How does a protein grip a surface that is part grease, part exposed backbone and part charge? That is the problem posed by our target, a DUF5666 domain-containing protein from Candidatus Kaiserbacteria, where strands bearing aromatic and aliphatic side chains run into polar, glycine-rich loops. Our binder is a nanobody. Every structure here is computed, and so is every verdict on whether binding rises, falls or holds; nothing is measured.

The target sequence: MREIHIANNGLMLLRGATVVSNSFGVIRVSMKWGFADFTWQIHTAPGTKFFTSKGEKETVEDIAAGDTVTVTGMLTGNGEEPTIVAEFVSEK

The starting nanobody: EVQLVESGGGLVQAGGSLRLSCAASGSTIDGSLMGWYRQAPGKQRVVVASIFDADSIFYSNSVKGRFTISRDNAKNTVYLQMNSLKPEDTAVYYCWLIKSGSSSYWGQGTQVTVSS

Co-folded model of the target and the binder:
């Protein structure tokens, strides 16, 4: 269910992350994996694409706390909280 | 603070093998998400492999079947065994580590050059 993958284009893929917050397009997600609890900042940009569970386009404002998402993007944030610069965010 | 030091890079002929090591200090690697990414000059960095435990190992399609990531918690080290190397694998390889909570770390990188 919850997985950390590598997408076909070599970007980091977080599958099944739970949205903790969405403050004006700065999204935080949580993944529990074994006994570890990983949190990431998800940075979005005008080019970030958002999709419903049916694959229909939506917007960053549709992402709410408690949602389950899959995030694909570039891993960054050296020395700080891990950050994904998101290319795609898909619900469920 | 956690520090990561990569080693094992070098020049190798196509079809050859190299084993990269990433030694961590300042914290145990147990319970951390670790992996490798690579970046060739003028190219976007791409994630090559990631590992959390024996059941949570993932590879990019470009290296699947040729590269193997592993970890040795007793030596506080992550490895990348790279077989059947191709010129396209030429890049600087970076180890990364994400600790539970809020910290992420990257190494300084090790050069891998595959000649045809």
């Amino acid at each position: 269910m919850r997985e950390i993958h590598i997408a076909n284009n070599g970007l980091m893929l977080l599958r099944g992350a739970t949205v903790v917050s969405n403050s004006f397009g700065v999204i935080r997600v949580s993944m529990k994996w074994g006994f570890a609890d990983f949190t990431w900042q998800i940075h979005t940009a005008p080019g970030t694409k958002f999709f419903t569970s049916k694959g229909e386009k939506e917007t960053v404002e549709d992402i709410a706390a408690g949602d389950t998402v899959t995030v694909t993007g570039m891993l960054t944030g050296n020395g700080e909280e891990p950050t994904i610069v998101a290319e795609f965010v898909s619900e469920k | 603070e956690v520090q990561l030091v990569e080693s094992g890079g070098g020049l190798v002929q196509a079809g050859g093998s190299l084993r990269l090591s990433c030694a961590a200090s300042g914290s145990t690697i147990d319970g951390s998400l670790m992996g490798w990414y690579r970046q060739a000059p003028g190219k976007q960095r791409v994630v090559v492999a990631s590992i959390f435990d024996a059941d949570s190992i993932f590879y990019s399609n470009s290296v699947k079947g040729r590269f193997t990531i592993s970890r040795d918690n007793a030596k506080n080290t992550v490895y990348l065994q790279m077989n059947s190397l191709k010129p396209e694998d030429t890049a600087v390889y970076y180890c990364w580590l994400i600790k539970s909570g809020s910290s992420s770390y990257w190494g300084q990188g090790t050069q891998v050059t595959v000649s045809s």

Numbering runs sequentially along each chain, without an antibody scheme. Edited residues always belong to the binder, and the residues they touch to the target. Each round modifies the best design so far, which we call the reference, and is judged against it.

## Round 1: F58N+S103R

In CDR2, Phe58 rests against the target's Ile4 and His5; in CDR3, Ser103 grazes Glu80 and Pro82. If F58N+S103R is tested, it should come out ahead, so it becomes the reference.

Asn58 hydrogen-bonds to His5 and the Ile4 backbone, and lies against His5 and Ile6, while Arg103 only brushes Glu80. Elsewhere, the binder's Val47 gains Met12 and its Ser102 loses Glu81. An amide plausibly suits a strand's exposed polar groups, but the two edits cannot be separated.

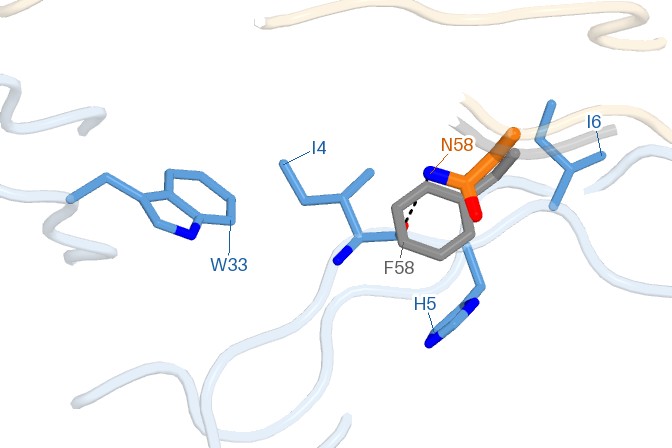
F58N beside target Ile4, His5, Ile6 and Trp33, with the old side chain gray, the new one orange and target residues blue. These views use one predicted model apiece and draw its polar contacts as dashes; some don't hold up in repeat predictions, and the text doesn't count them.

## Round 2: F52H+I98P

Phe52, in CDR2, leans on Trp33, Ala36 and Phe38; Ile98, in CDR3, on Phe38, Trp40 and Pro82. The predicted binding outcome is a large loss.

No reliable binding pose emerges. Histidine brings polarity to an aromatic patch and proline constrains the backbone, so either could be responsible.

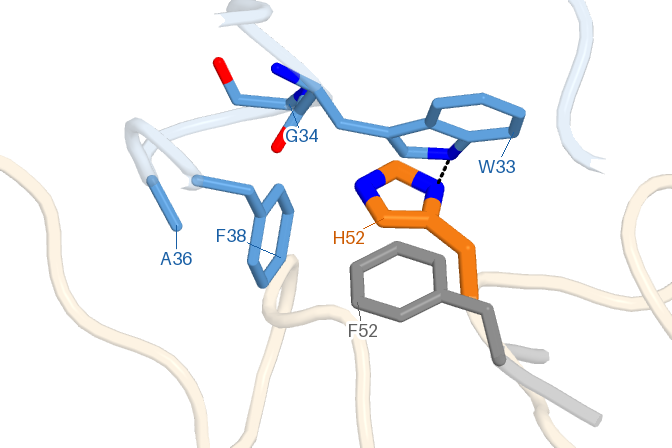
F52H with target Trp33, Ala36 and Phe38.

## Round 3: N58F+R103K

Asn58 holds Ile4 and His5 by hydrogen bonds, and Arg103 skims Glu80. When N58F+R103K is introduced, predicted binding is greatly weakened.

The complex cannot be placed with confidence. Losing the amide's bonds may contribute, but the starting design also has Phe58, so the size of the drop is unexplained.

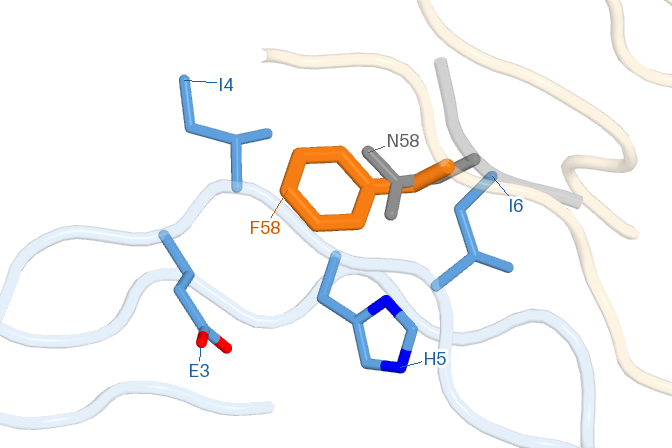
N58F with target Ile4, His5 and Ile6.

## Round 4: F52Y+S100D

Phe52 sits on its aromatic patch, while Ser100, in CDR3, touches Ala36 and hydrogen-bonds to the Asp37 backbone. Per the model, this pair probably lowers affinity sharply.

There is no trustworthy pose to inspect. A hydroxyl among hydrophobic residues, or a carboxylate beside the target's Asp37, could each be costly.

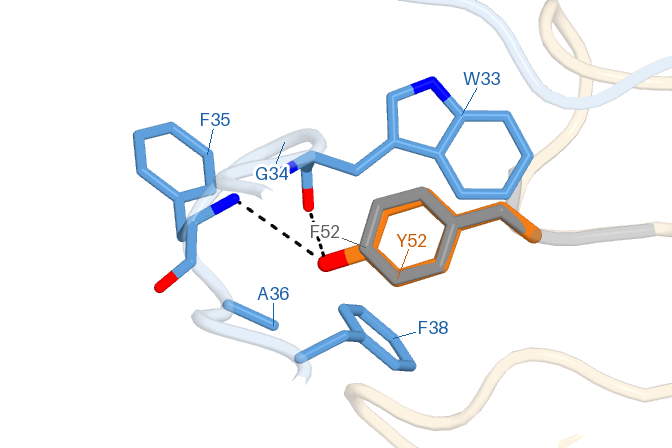
F52Y with target Trp33, Phe35, Ala36 and Phe38.

## Round 5: S100N

Ser100, tucked against Ala36 and the Asp37 backbone, now changes alone. The variant should come out far behind the reference.

Its pose is uncertain. Asparagine is neutral and can hydrogen-bond, so size or geometry is the likelier trouble: this spot may have room for little more than serine.

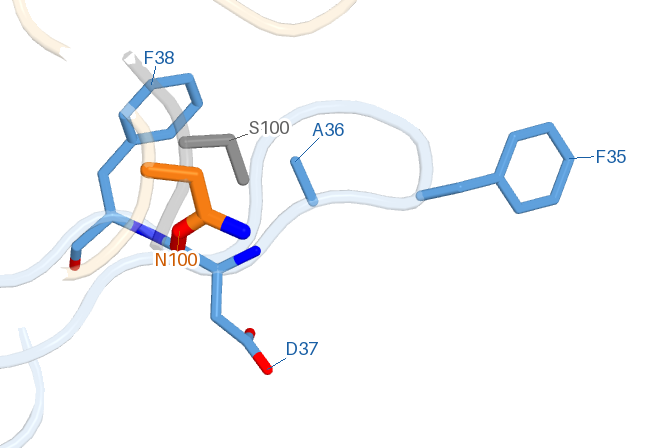
S100N with target Ala36, Asp37 and Phe38.

## Round 6: S50D+N58D

Ser50, in CDR2, just reaches Ile6, and Asn58 bonds to Ile4 and His5. The computed binding outcome is a loss.

Asp50 grazes Ile4, Ile6 and Met12, an oily setting for a charge. Asp58 still lies against His5 and bonds to the Ile6 backbone, but both earlier hydrogen bonds are gone, perhaps because it lacks the amide's donor.

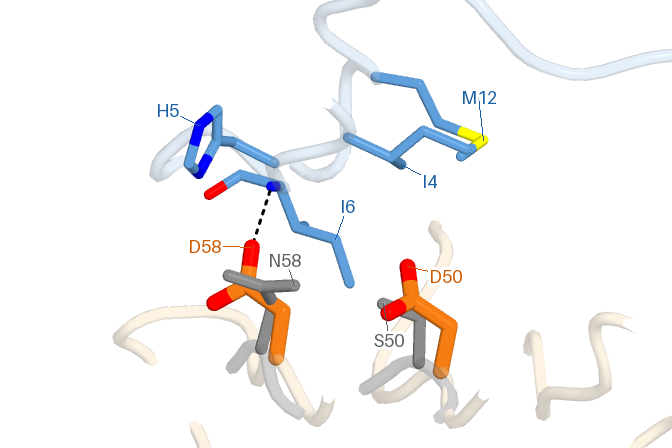
S50D+N58D with target Ile4, His5, Ile6 and Met12.

## Round 7: G101R

Gly101, in CDR3, makes a backbone-to-backbone hydrogen bond with Asp37. When G101R is introduced, modelled binding improves, and we carry the edit forward.

Arg101 keeps that bond and adds packing against Asp37. The gain belongs to this one edit, and probably reflects extra contact and a positive charge beside an acid.

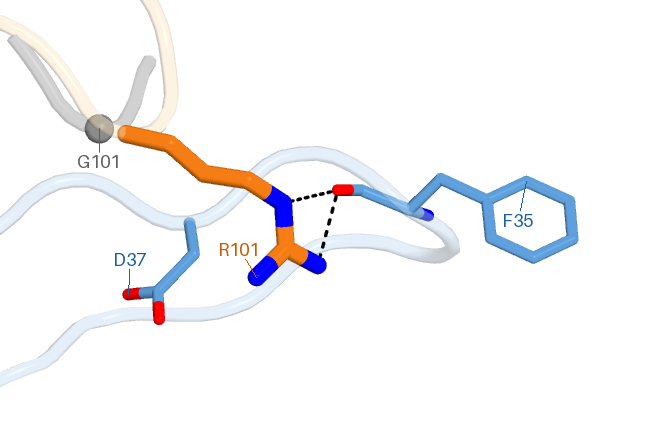
G101R with target Phe35 and Asp37.

## Round 8: A54P+S102G

Neither Ala54, in CDR2, nor Ser102, in CDR3, has a steady partner on the target. Per the model, A54P+S102G probably boosts affinity, and both edits join the reference.

Pro54 still touches nothing steadily, Gly102 grazes Pro82, and the binder's Gln44 loses Met74. Contacts do not explain the gain; loop shape might.

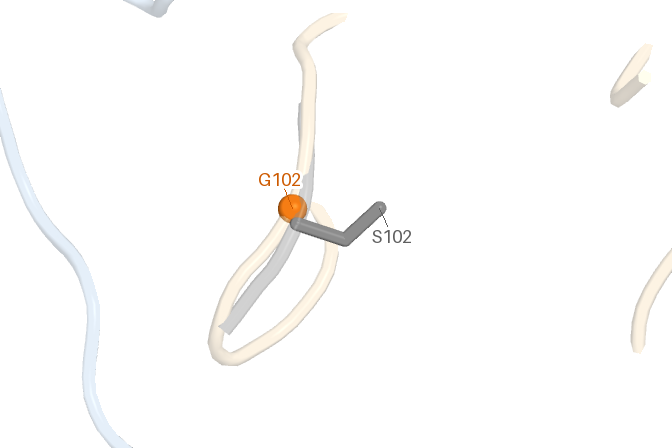
S102G, with no target residue close enough to draw.

## Round 9: I98T+K99R

Ile98 is pressed against Trp40 and Pro82, while its neighbor Lys99 brushes Phe38. If tested, this pair should fall far behind the reference.

No dependable pose is found. Threonine puts a hydroxyl into a hydrophobic contact, which makes it the likelier suspect, though arginine is not cleared.

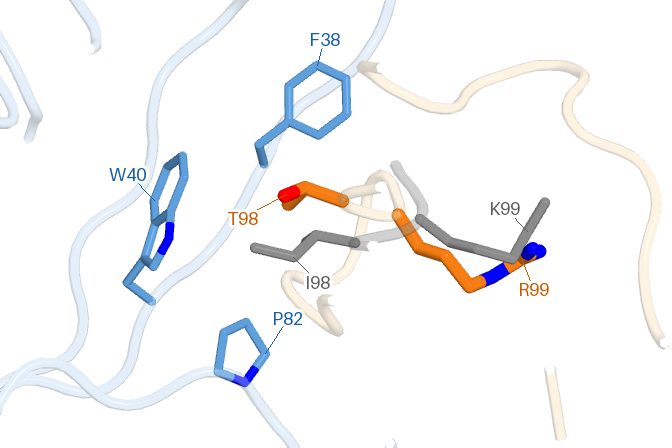
I98T+K99R with target Phe38, Trp40 and Pro82.

## Round 10: F52L+S100D

Phe52 covers Trp33, Ala36 and Phe38, and Ser100 meets Ala36 and the Asp37 backbone. The predicted outcome is a heavy loss.

Leu52 keeps Trp33 and Phe38 but loses Ala36, whereas Asp100 retains both of serine's contacts. Poorer coverage by leucine, or a larger, charged residue crowded beside Asp37, could account for the drop.

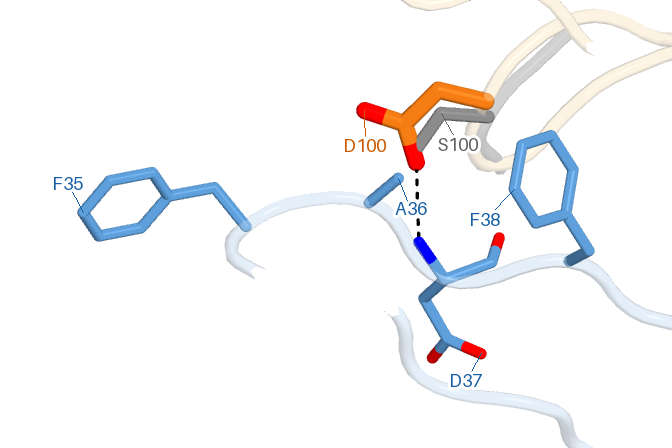
S100D with target Ala36, Asp37 and Phe38.

## Round 11: G31Y+L33W

In CDR1, Gly31 skims Ala36 and Phe38, and Leu33 nestles against Ile4, Phe38 and Trp40. With both edits introduced, computed binding weakens.

Tyr31 only grazes Phe35, Ala36 and Phe38. The binder's new tryptophan keeps Ile4 and Phe38 but loses Trp40, suggesting a poorer fit than leucine. Contacts gained by the binder's Gln44, Ser104 and Trp106 evidently do not compensate.

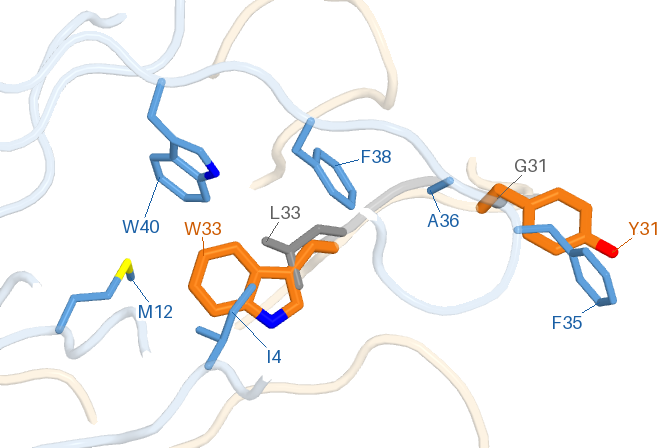
G31Y+L33W with target Ile4, Phe35, Ala36, Phe38 and Trp40.

## Round 12: L33P+S100T

Leu33 bridges Ile4, Phe38 and Trp40, and Ser100 sits by Ala36 and Asp37. The model suggests that this pair lowers affinity steeply.

No convincing pose results. Proline lacks leucine's reach, and threonine adds a methyl where space already seems tight; either may be to blame.

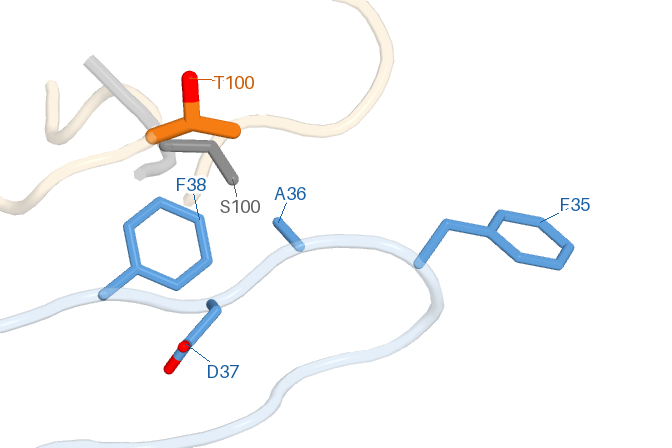
S100T with target Ala36, Asp37 and Phe38.

## Round 13: I98T+R103N

Ile98 contacts Trp40 and Pro82, and Arg103 by now lies against Glu80. This variant is expected to trail the reference by a wide margin.

Again the pose is unreliable. All three variants that replace Ile98 fare very poorly, consistent with a need for hydrophobic bulk, but each carries a second edit, here one that removes a positive charge.

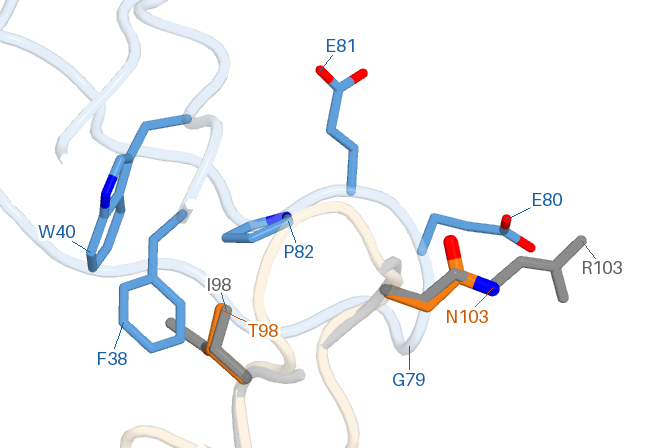
I98T+R103N laid onto the earlier design's pose, with target Phe38, Trp40, Glu80 and Pro82.

## Round 14: S50A+S56M

Ser50 brushes Ile6, and Ser56, also in CDR2, has no steady contact in the reference. The predicted outcome is a gain, so we keep both edits.

Ala50 still brushes Ile6, while Met56 reaches Ile4. The binder's Ser104 and Trp106 gain hydrogen bonds to Gly77 and Asn78, respectively, and Asn58 loses its packing on Ile6. Nonpolar side chains plausibly suit these isoleucines, though neither edit is tested alone.

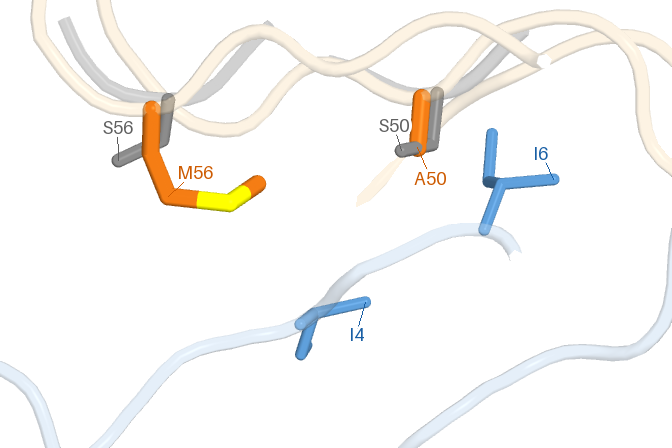
S50A+S56M with target Ile4 and Ile6.

## Round 15: S104M

Ser104, in CDR3, hydrogen-bonds to the backbone of Gly77, Gly79 and Glu80, and touches Pro82. When S104M is introduced, predicted binding is essentially unchanged, and serine stays.

Met104 keeps only the backbone-to-backbone bond with Glu80, but packs against Leu75 and Pro82, and several binder framework contacts shift. Hydrophobic contact seems to repay the lost hydrogen bonds.

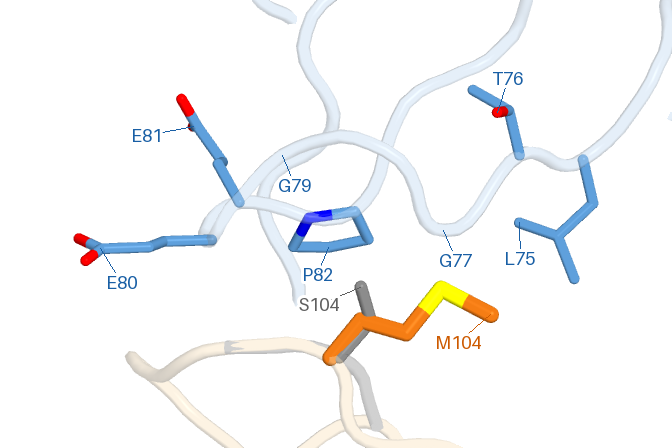
S104M with target Leu75, Gly77, Gly79, Glu80 and Pro82.

## Round 16: K99L+G102P

Lys99 lightly touches Phe38, as Gly102 does Pro82. Per the model, K99L+G102P probably lowers affinity.

Leu99 still skims Phe38, Pro102 meets Glu81, and the binder's Tyr105 gains Gly79. However, Ser100 and Arg101 lose their hydrogen bonds to the target's Asp37, and Arg101 another to Phe35. Proline may be bending the loop out of register.

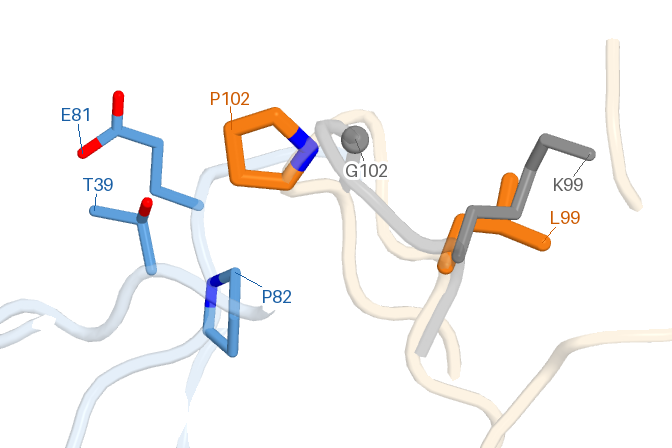
K99L+G102P with target Thr39, Glu81 and Pro82.

## Round 17: Y59S

Tyr59, in CDR2, makes only glancing contact with Ile6. If tested, Y59S should come out level with the reference, which stays as it is.

Ser59 grazes Ile6 too, so the ring apparently contributes little to this interface.

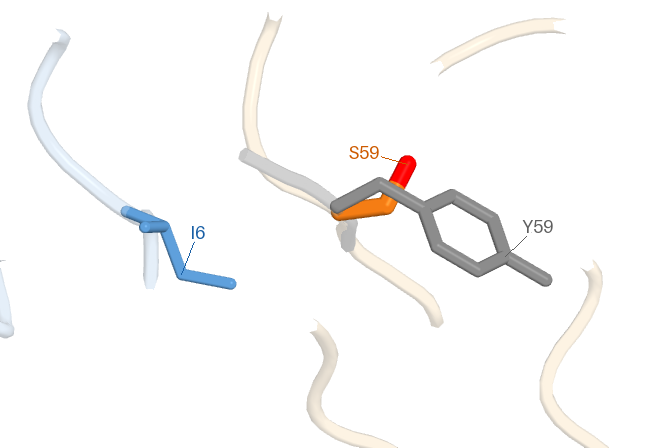
Y59S with target Ile6.

## Round 18: R103D

Arg103 lies along Gly79 and Glu80. The computed binding outcome for R103D is a large loss.

Asp103 keeps both contacts and even bonds to the Glu81 backbone; the binder's Tyr105 gains Gly79, while Arg101 loses its bond to Phe35. Repulsion from Glu80 and Glu81 is the likely cost. Charge may not be everything, though, since Lys103 also fares poorly when paired with N58F.

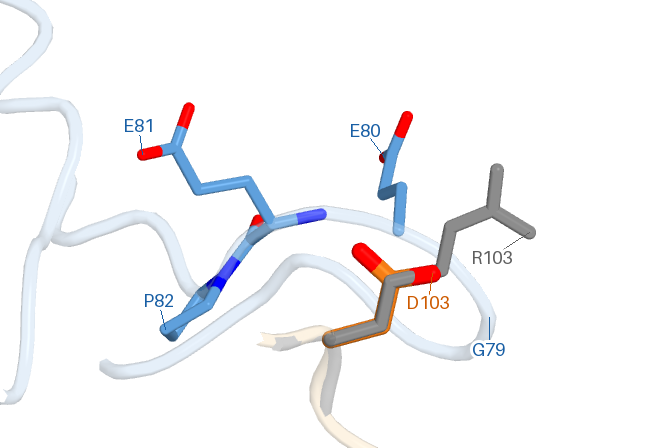
R103D with target Gly79, Glu80, Glu81 and Pro82.

## What the target asks for

The best design is the reference from round 14, carrying S50A+A54P+S56M+F58N+G101R+S102G+S103R. It has a confidently modelled interface and is predicted to bind far better than the start.

Its sequence: EVQLVESGGGLVQAGGSLRLSCAASGSTIDGSLMGWYRQAPGKQRVVVAAIFDPDMINYSNSVKGRFTISRDNAKNTVYLQMNSLKPEDTAVYYCWLIKSRGRSYWGQGTQVTVSS

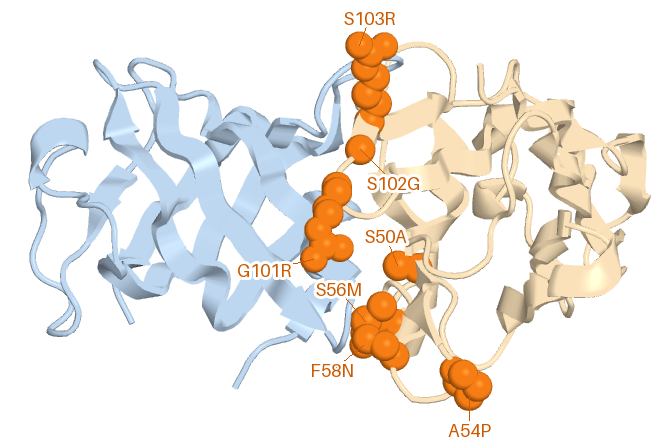
The whole final complex, with the target pale blue, the binder pale orange and side chains that differ from the start as orange spheres.

The predictions favor a hydrophobic center: the binder's Leu33, Phe52 and Ile98 covering the target's Ile4, Trp33, Phe38 and Trp40, with nonpolar Ala50 and Met56 alongside and Asn58 bonding to the Ile4 backbone. Most of that evidence comes from paired edits. The binder's Val47, Trp96 and Trp106, never varied, extend the contact across Ile6, Met12 and Leu75.

In CDR3, the predictions favor a small serine at 100 and backbone bonding from 101 and 104, with arginines at 101 and 103 facing the target's Asp37 and Glu80. Position 104 accepts serine or methionine, and 59 in CDR2 tyrosine or serine. They disfavor an acid at 103, anything larger than serine at 100 and, less certainly, acids at 50 and 58, polar replacements in the hydrophobic center, and proline at 33, 98 or 102.